# A nanobody on the strands of ribosomal protein bL21

The surface this nanobody covers on bL21, a large ribosomal subunit protein from Holospora, is made mostly of β-strands. It mixes hydrophobic side chains, from valine, leucine and phenylalanine, with the charged groups of arginine and glutamate. Every structure and binding effect described here is computed, not measured.

The target sequence, which may be one domain of the protein: MYTVLKTGGKQYRVEQGRFLDVERLPCSVGDVLNLDGWSIQLEGAVLPAKILAVSLGEIKSKKVLIFKKKRRHNYRRKRGHRQVLTRVRIESIEI

The starting nanobody: QVQLQESGGGLVQAGGSLRLSCAASGSVSGPSYMTWYRQAPGKQREWVATMDINGRTNYASSVEGRFTLSRDNAKNTVYLQMNSLKPEDTAVYYCNLPSRLADYWGQGTQVTVSS

Here is the predicted structure of the unmutated complex.
């Protein structure tokens, strides 16, 4: 049996006590999050799961220099980009 | 390196009250957020309550309305006021500071609620 968390259009395999970095969520540090997912049973059955997590705040991925060229008016622009993620700790999984 | 110390546990009759403390020391930016867990014999550790960096509090449904978090930033201490205690609240209570790099736990303090 294993559990899959679904959030931000992505899926994550999770266990109680795991730390994860997920797509940004609208939350503050220490917020309790009730997230959706599924438990995949040994016999192949799929059951809905309620996943309780605690937000540990936002983190930024490595800064990635994104070089964008736009053909409008023959100019180009250089930008730094970082993806913002929310770090969570999985507290409980209820089926 | 962070050290956490719980205190305030004990034996109390059902309906009674206790106040737990979690004091943080060492290399902390402060105990501005802190989580309480508890573990009864033979059970998995369960989440009880969390205070975030802005002082916003969240509680497990089993304790909401009965337990209240507060903090004293000058002392780097978070308090858990436990009112209307029930025998099912009997457990070792742990404070926890889950940081991005490390997971700090106290030694725990025993709370026993008799009927």
């Amino acid at each position: 049996m294993y559990t899959v968390l679904k959030t931000g259009g992505k899926q994550y395999r999770v266990e109680q006590g795991r730390f994860l970095d997920v797509e940004r969520l609208p939350c503050s540090v220490g917020d309790v999050l009730n997230l959706d997912g599924w438990s995949i049973q040994l016999e192949g059955a799929v059951l809905p799961a309620k996943i309780l997590a605690v937000s540990l705040g936002e983190i930024k991925s490595k800064k990635v220099l994104i070089f964008k060229k736009k053909r409008r008016h023959n100019y180009r622009r250089k930008r730094g980009h970082r993806q913002v993620l929310t770090r969570v700790r999985i507290e409980s999984i209820e089926i | 390196q962070v050290q956490l110390q719980e205190s305030g546990g004990g034996l109390v009759q059902a309906g009674g009250s206790l106040r737990l403390s979690c004091a943080a020391s060492g290399s902390v930016s402060g105990p501005s957020y802190m989580t309480w867990y508890r573990q009864a014999p033979g059970k998995q550790r369960e989440w009880v309550a969390t205070m975030d960096i802005n002082g916003r509090t969240n509680y497990a449904s089993s304790v909401e309305g009965r337990f209240t978090l507060s903090r004293d930033n000058a002392k780097n201490t978070v308090y858990l006021q436990m009112n209307s205690l029930k025998p099912e609240d009997t457990a070792v209570y742990y404070c926890n500071l889950p940081s991005r790099l490390a997971d700090y736990w106290g030694q725990g303090t025993q709370v026993t609620v008799s009927s």

Residues are numbered sequentially along each chain, without an antibody numbering scheme. At the outset, the binder's Y37, N96 and D103 make polar contacts with target R89, and its Y37 and W47 meet target E91. Binder P98 rests on target F19, L56 and R89, while binder Y33 lies against target V29. Each step mutates the best design so far and is compared with it.

## CDR2 and the target's small and aliphatic residues

The first step is I53S, in CDR2, for which the model predicts improved binding. The isoleucine only grazes target V29, whereas the serine settles against target G30 and forms a hydrogen bond with it, backbone to backbone. Since that bond does not use the serine hydroxyl, the likely benefit of the smaller residue is that it lets the main chains approach. The mutation is kept.

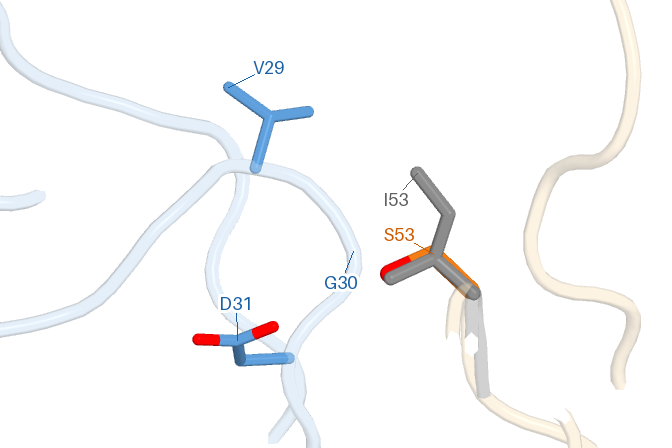
I53S beside target V29, G30 and D31, with the old binder laid onto the new pose, the old side chain in gray, the new in orange and target residues in blue. These views use one predicted model apiece and draw its polar contacts as dashes; some don't hold up in repeat predictions, and the text doesn't count them.

After N58E, also in CDR2, predicted binding deteriorates. Asparagine and glutamate both lie against target L52, so the contacts do not explain the difference. The binder retains N58.

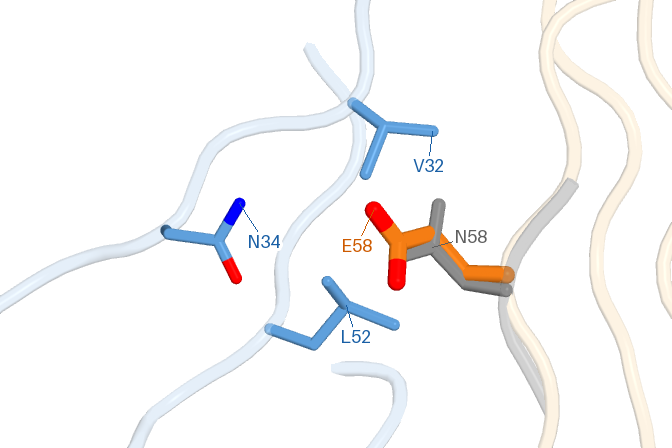
N58E with target V32, N34 and L52.

## The surface around target F19, R89 and E91

With D103V, in CDR3, the nanobody is expected to bind far more loosely. The aspartate rests on target F19 and forms a salt bridge with target R89; with valine, the binder cannot be placed reliably. Valine might suit the phenyl ring, but it offers no charge to the arginine, which is the probable cost. D103 stays.

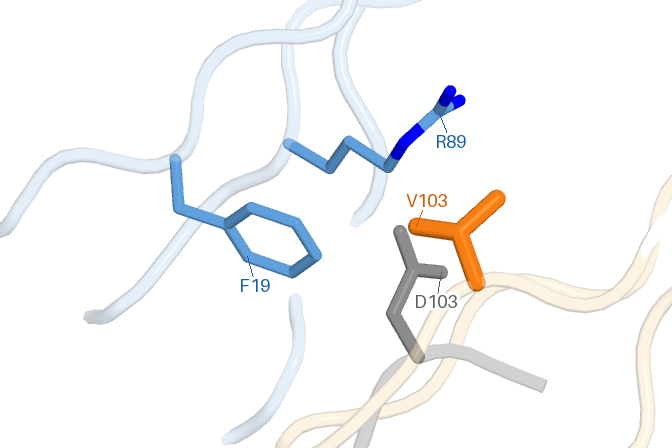
D103V with target F19 and R89.

For P98V, in the same loop, the model predicts improved binding. Valine touches the same target residues as proline, F19, L56 and R89, and the differences appear elsewhere. Binder P31 now meets target V29, binder Y33 reaches target R89, and binder R56 hydrogen-bonds to the backbone of target V29. Meanwhile binder D52, N58 and R100 lose their packing against target V32, L52 and L56, respectively. Removing the proline ring may let the binder reseat while keeping a compact hydrophobic group here. V98 is carried forward.

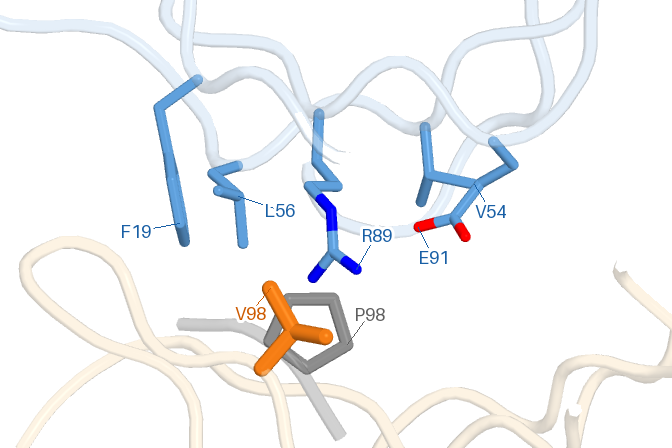
P98V among target F19, V54, L56, R89 and E91.

Computed binding after Y33R, in CDR1, deteriorates sharply. By now the tyrosine lies across target V54, L56, R89 and E91 and hydrogen-bonds to E91. The arginine variant has no dependable pose. Although arginine could pair with a glutamate, it probably makes a poor substitute for the ring and brings positive charge close to target R89. The tyrosine is retained.

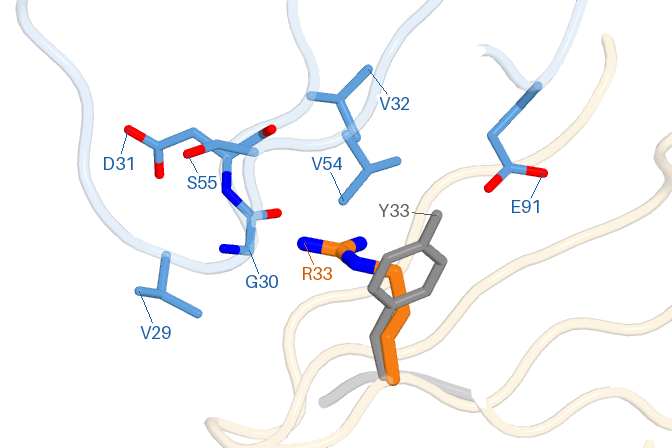
Y33R, with the variant laid onto the earlier design's pose, near target residues including V29, V32, V54 and E91.

## CDR2 and CDR3 across the strands

With D52L in CDR2 and L101Y in CDR3, made together, the nanobody is predicted to bind more tightly. Binder D52 touches target G30, and the leucine keeps that contact while extending to target V54. At binder position 101, leucine skims target R87, and tyrosine skims both R87 and F19. Elsewhere, binder D103 gains packing against target F19, binder R56 loses its hydrogen bond to target V29, and binder N58 draws back from target V32.

Replacing a carboxylate with a hydrocarbon beside a valine is a plausible source of the gain, but neither mutation is tested alone. Both are kept.

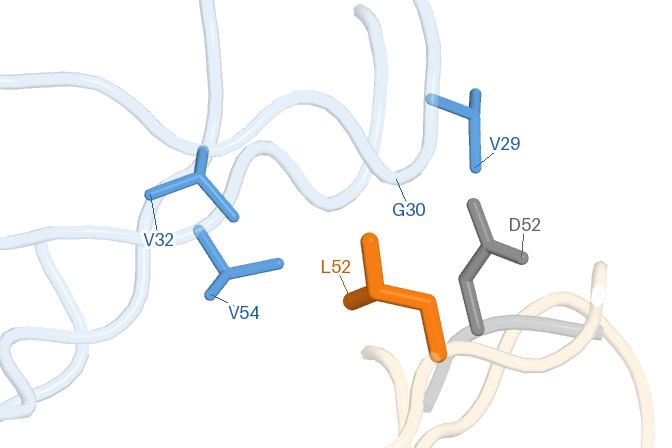
D52L with target V29, G30, V32 and V54.

The model reports impaired binding for D103E. Glutamate preserves the salt bridge to target R89 and the contact with target F19, but lacks the aspartate's packing against R89. Binder R100 gains a contact with target L56. The extra methylene seems to fit less well, suggesting that reach matters here as well as charge. The aspartate stays.

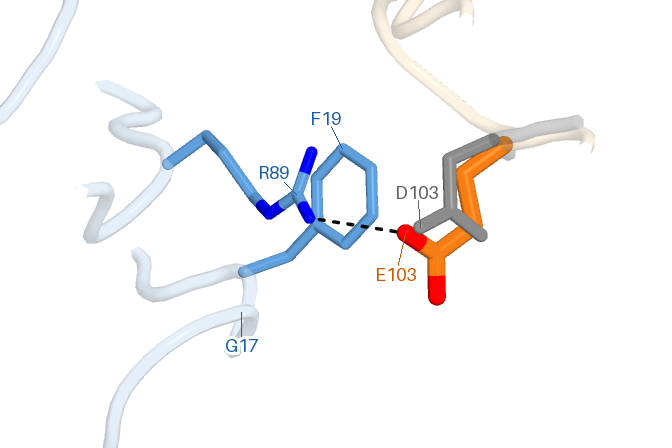
D103E with target G17, F19 and R89.

After Y101Q, predicted binding remains comparable. The tyrosine has only glancing contact with target F19 and R87, and glutamine brushes R87 alone. The aromatic ring therefore appears to contribute little. The best design so far keeps Y101.

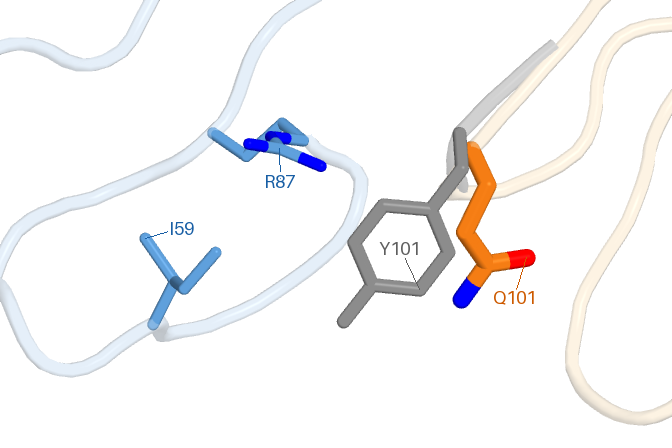
Y101Q with target I59 and R87.

With N96Y, in CDR3, the nanobody is expected to bind much more loosely. The asparagine hydrogen-bonds to target R89, and the tyrosine variant yields no trustworthy complex. A short amide can accept a hydrogen bond from arginine in little space, whereas a phenol ring probably overshoots and crowds the site. N96 is retained.

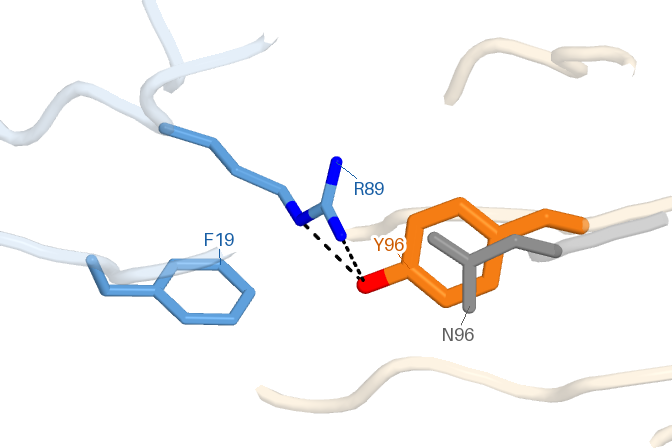
N96Y with target F19 and R89.

## CDR3 near target F19 and L56

For A102R, the model predicts essentially unaltered binding. Alanine and arginine alike make only slight contact with target F19. That so much added bulk and a positive charge are tolerated suggests the side chain has room to point into solvent. The mutation is not adopted.

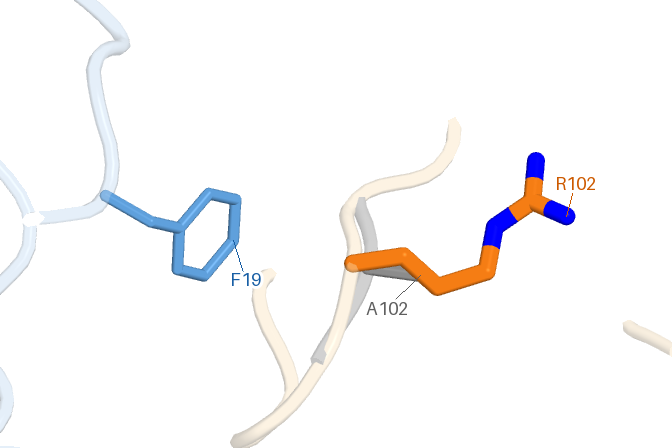
A102R with target F19.

Computed binding after S99N stays at about the same level. Like serine, asparagine just grazes target F19 and L56. Binder Y33 loses its packing against target R89, with no evident penalty. S99 stays.

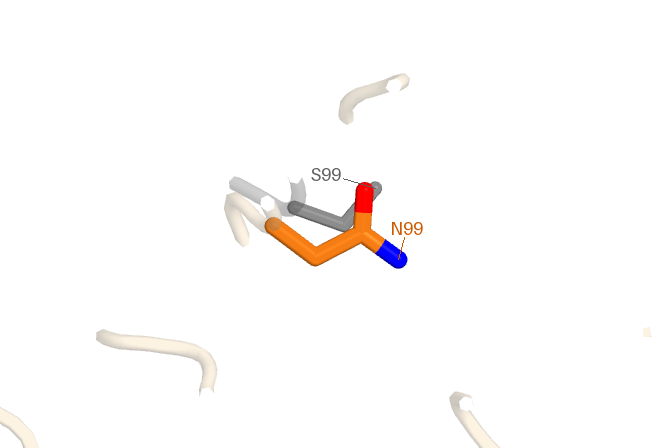
S99N, with no target residue near enough to be drawn.

With S99D, the nanobody is predicted to bind much like the best design so far. The faint contacts with target F19 and L56 persist, and the carboxylate finds no salt bridge. Small polar residues seem interchangeable here, whether charged or neutral, and serine is again retained.

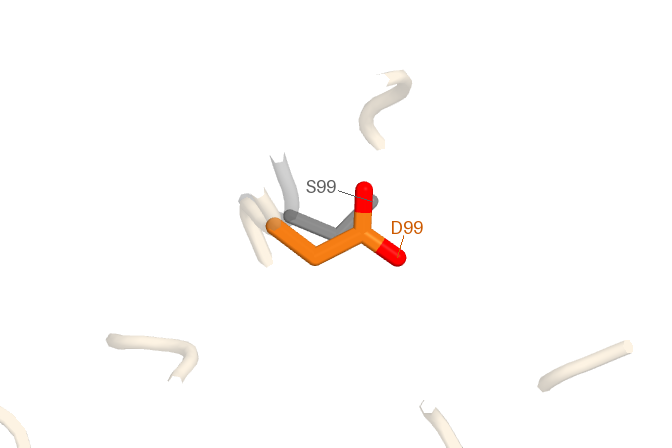
S99D, with no target residue within drawing distance.

## CDR2 beside target V32

The next step repeats N58E, and this time the model predicts improved binding. The asparagine now scarcely reaches target V32, while glutamate lies firmly against it, presumably through the methylenes of its longer side chain. In the earlier step, both residues lay against target L52. The binder has since acquired P98V, D52L and L101Y, which appear to have changed the surroundings of this position. A mutation's effect can thus reverse with its background. Binder E58 is carried forward.

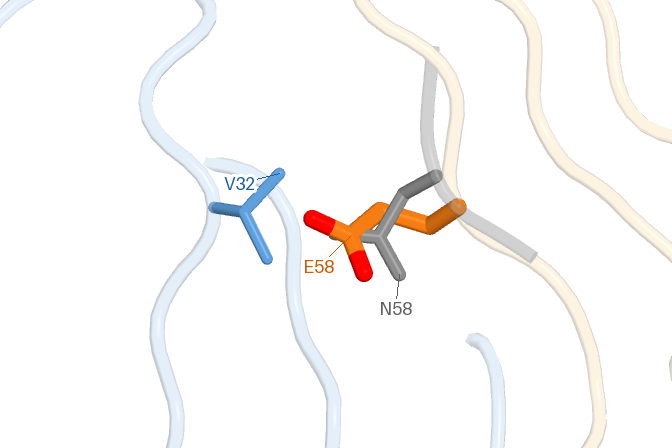
N58E with target V32.

## Around target R87, R89 and E91

Predicted binding after D103Y deteriorates greatly. The aspartate's contact with target F19 and salt bridge to target R89 give way to a complex that cannot be modelled with confidence. Tyrosine could in principle stack on either partner, but like valine it is uncharged. Together with the milder loss for glutamate, this points to a need for a short acidic side chain. D103 stays.

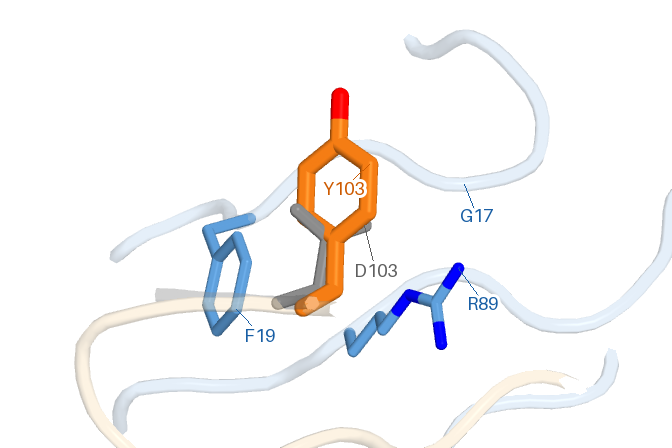
D103Y with target G17, F19 and R89.

With Y101W, the nanobody is expected to bind about as tightly as before. Tryptophan packs against target I59 and R87, which the tyrosine only skims. Binder R56 also gains contact with target V32, but binder R100 loses a hydrogen bond to the backbone of target L56. These changes may cancel, or packing here may count for little, as the glutamine variant suggests. Y101 is retained.

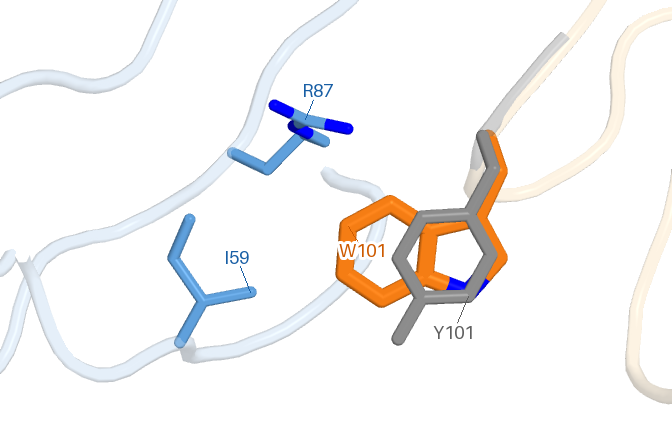
Y101W with target I59 and R87.

For Y33T, the model predicts severely impaired binding. The tyrosine spans target V54, L56, R89 and E91, with a hydrogen bond to E91, and no reliable pose emerges for the threonine variant. Threonine has a hydroxyl but is probably too short to cover that surface or reach the glutamate. Since the long arginine also fares badly, the ring's shape seems to matter as well as its length. Y33 stays.

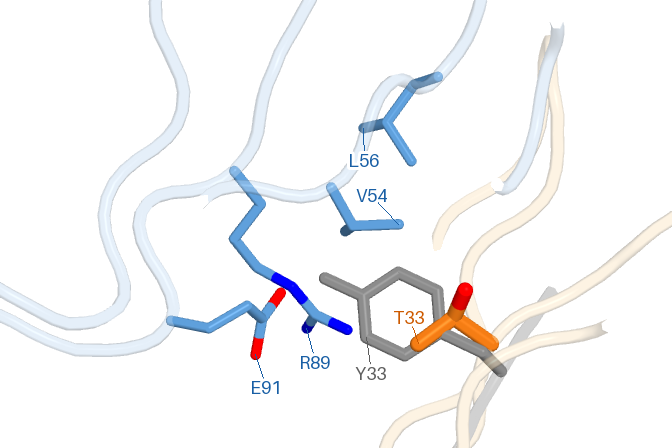
Y33T with target V54, L56, R89 and E91.

## The whole interface

The best design overall carries D52L, I53S, N58E, P98V and L101Y. It is predicted to bind far better than the starting nanobody, and its interface is modelled with confidence.

Its sequence: QVQLQESGGGLVQAGGSLRLSCAASGSVSGPSYMTWYRQAPGKQREWVATMLSNGRTEYASSVEGRFTLSRDNAKNTVYLQMNSLKPEDTAVYYCNLVSRYADYWGQGTQVTVSS

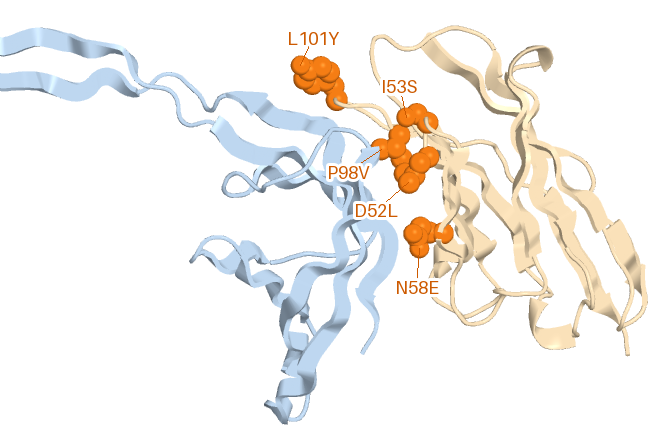
The final complex, with the target in pale blue, the binder in pale orange and the side chains that differ from the start as orange spheres.

The predictions favor a binder built around target R89 and E91. Target R89 takes a salt bridge from the short acid of binder D103 and a hydrogen bond from the small amide of binder N96. Binder Y33 supplies a ring across target V54 and L56 and a hydrogen bond to target E91. Binder T35 and Y37 also hydrogen-bond to that glutamate, binder W47 packs against it, and binder R100 bonds to the target's backbone, though these positions are untested.

Around this core, the favored design has aliphatic side chains on hydrophobic surface: binder V98 on target F19, and binder L52, introduced only together with Y101, on target V32 and V54. Serine is preferred to isoleucine at binder position 53, and glutamate is preferred at position 58 only in the later background, where it meets target V32. Binder positions 99, 101 and 102 tolerate the single substitutions tried, without clear gain. What the predictions advise against is removing or lengthening the acid at binder position 103, putting a bulky ring at 96, or giving up the tyrosine at 33.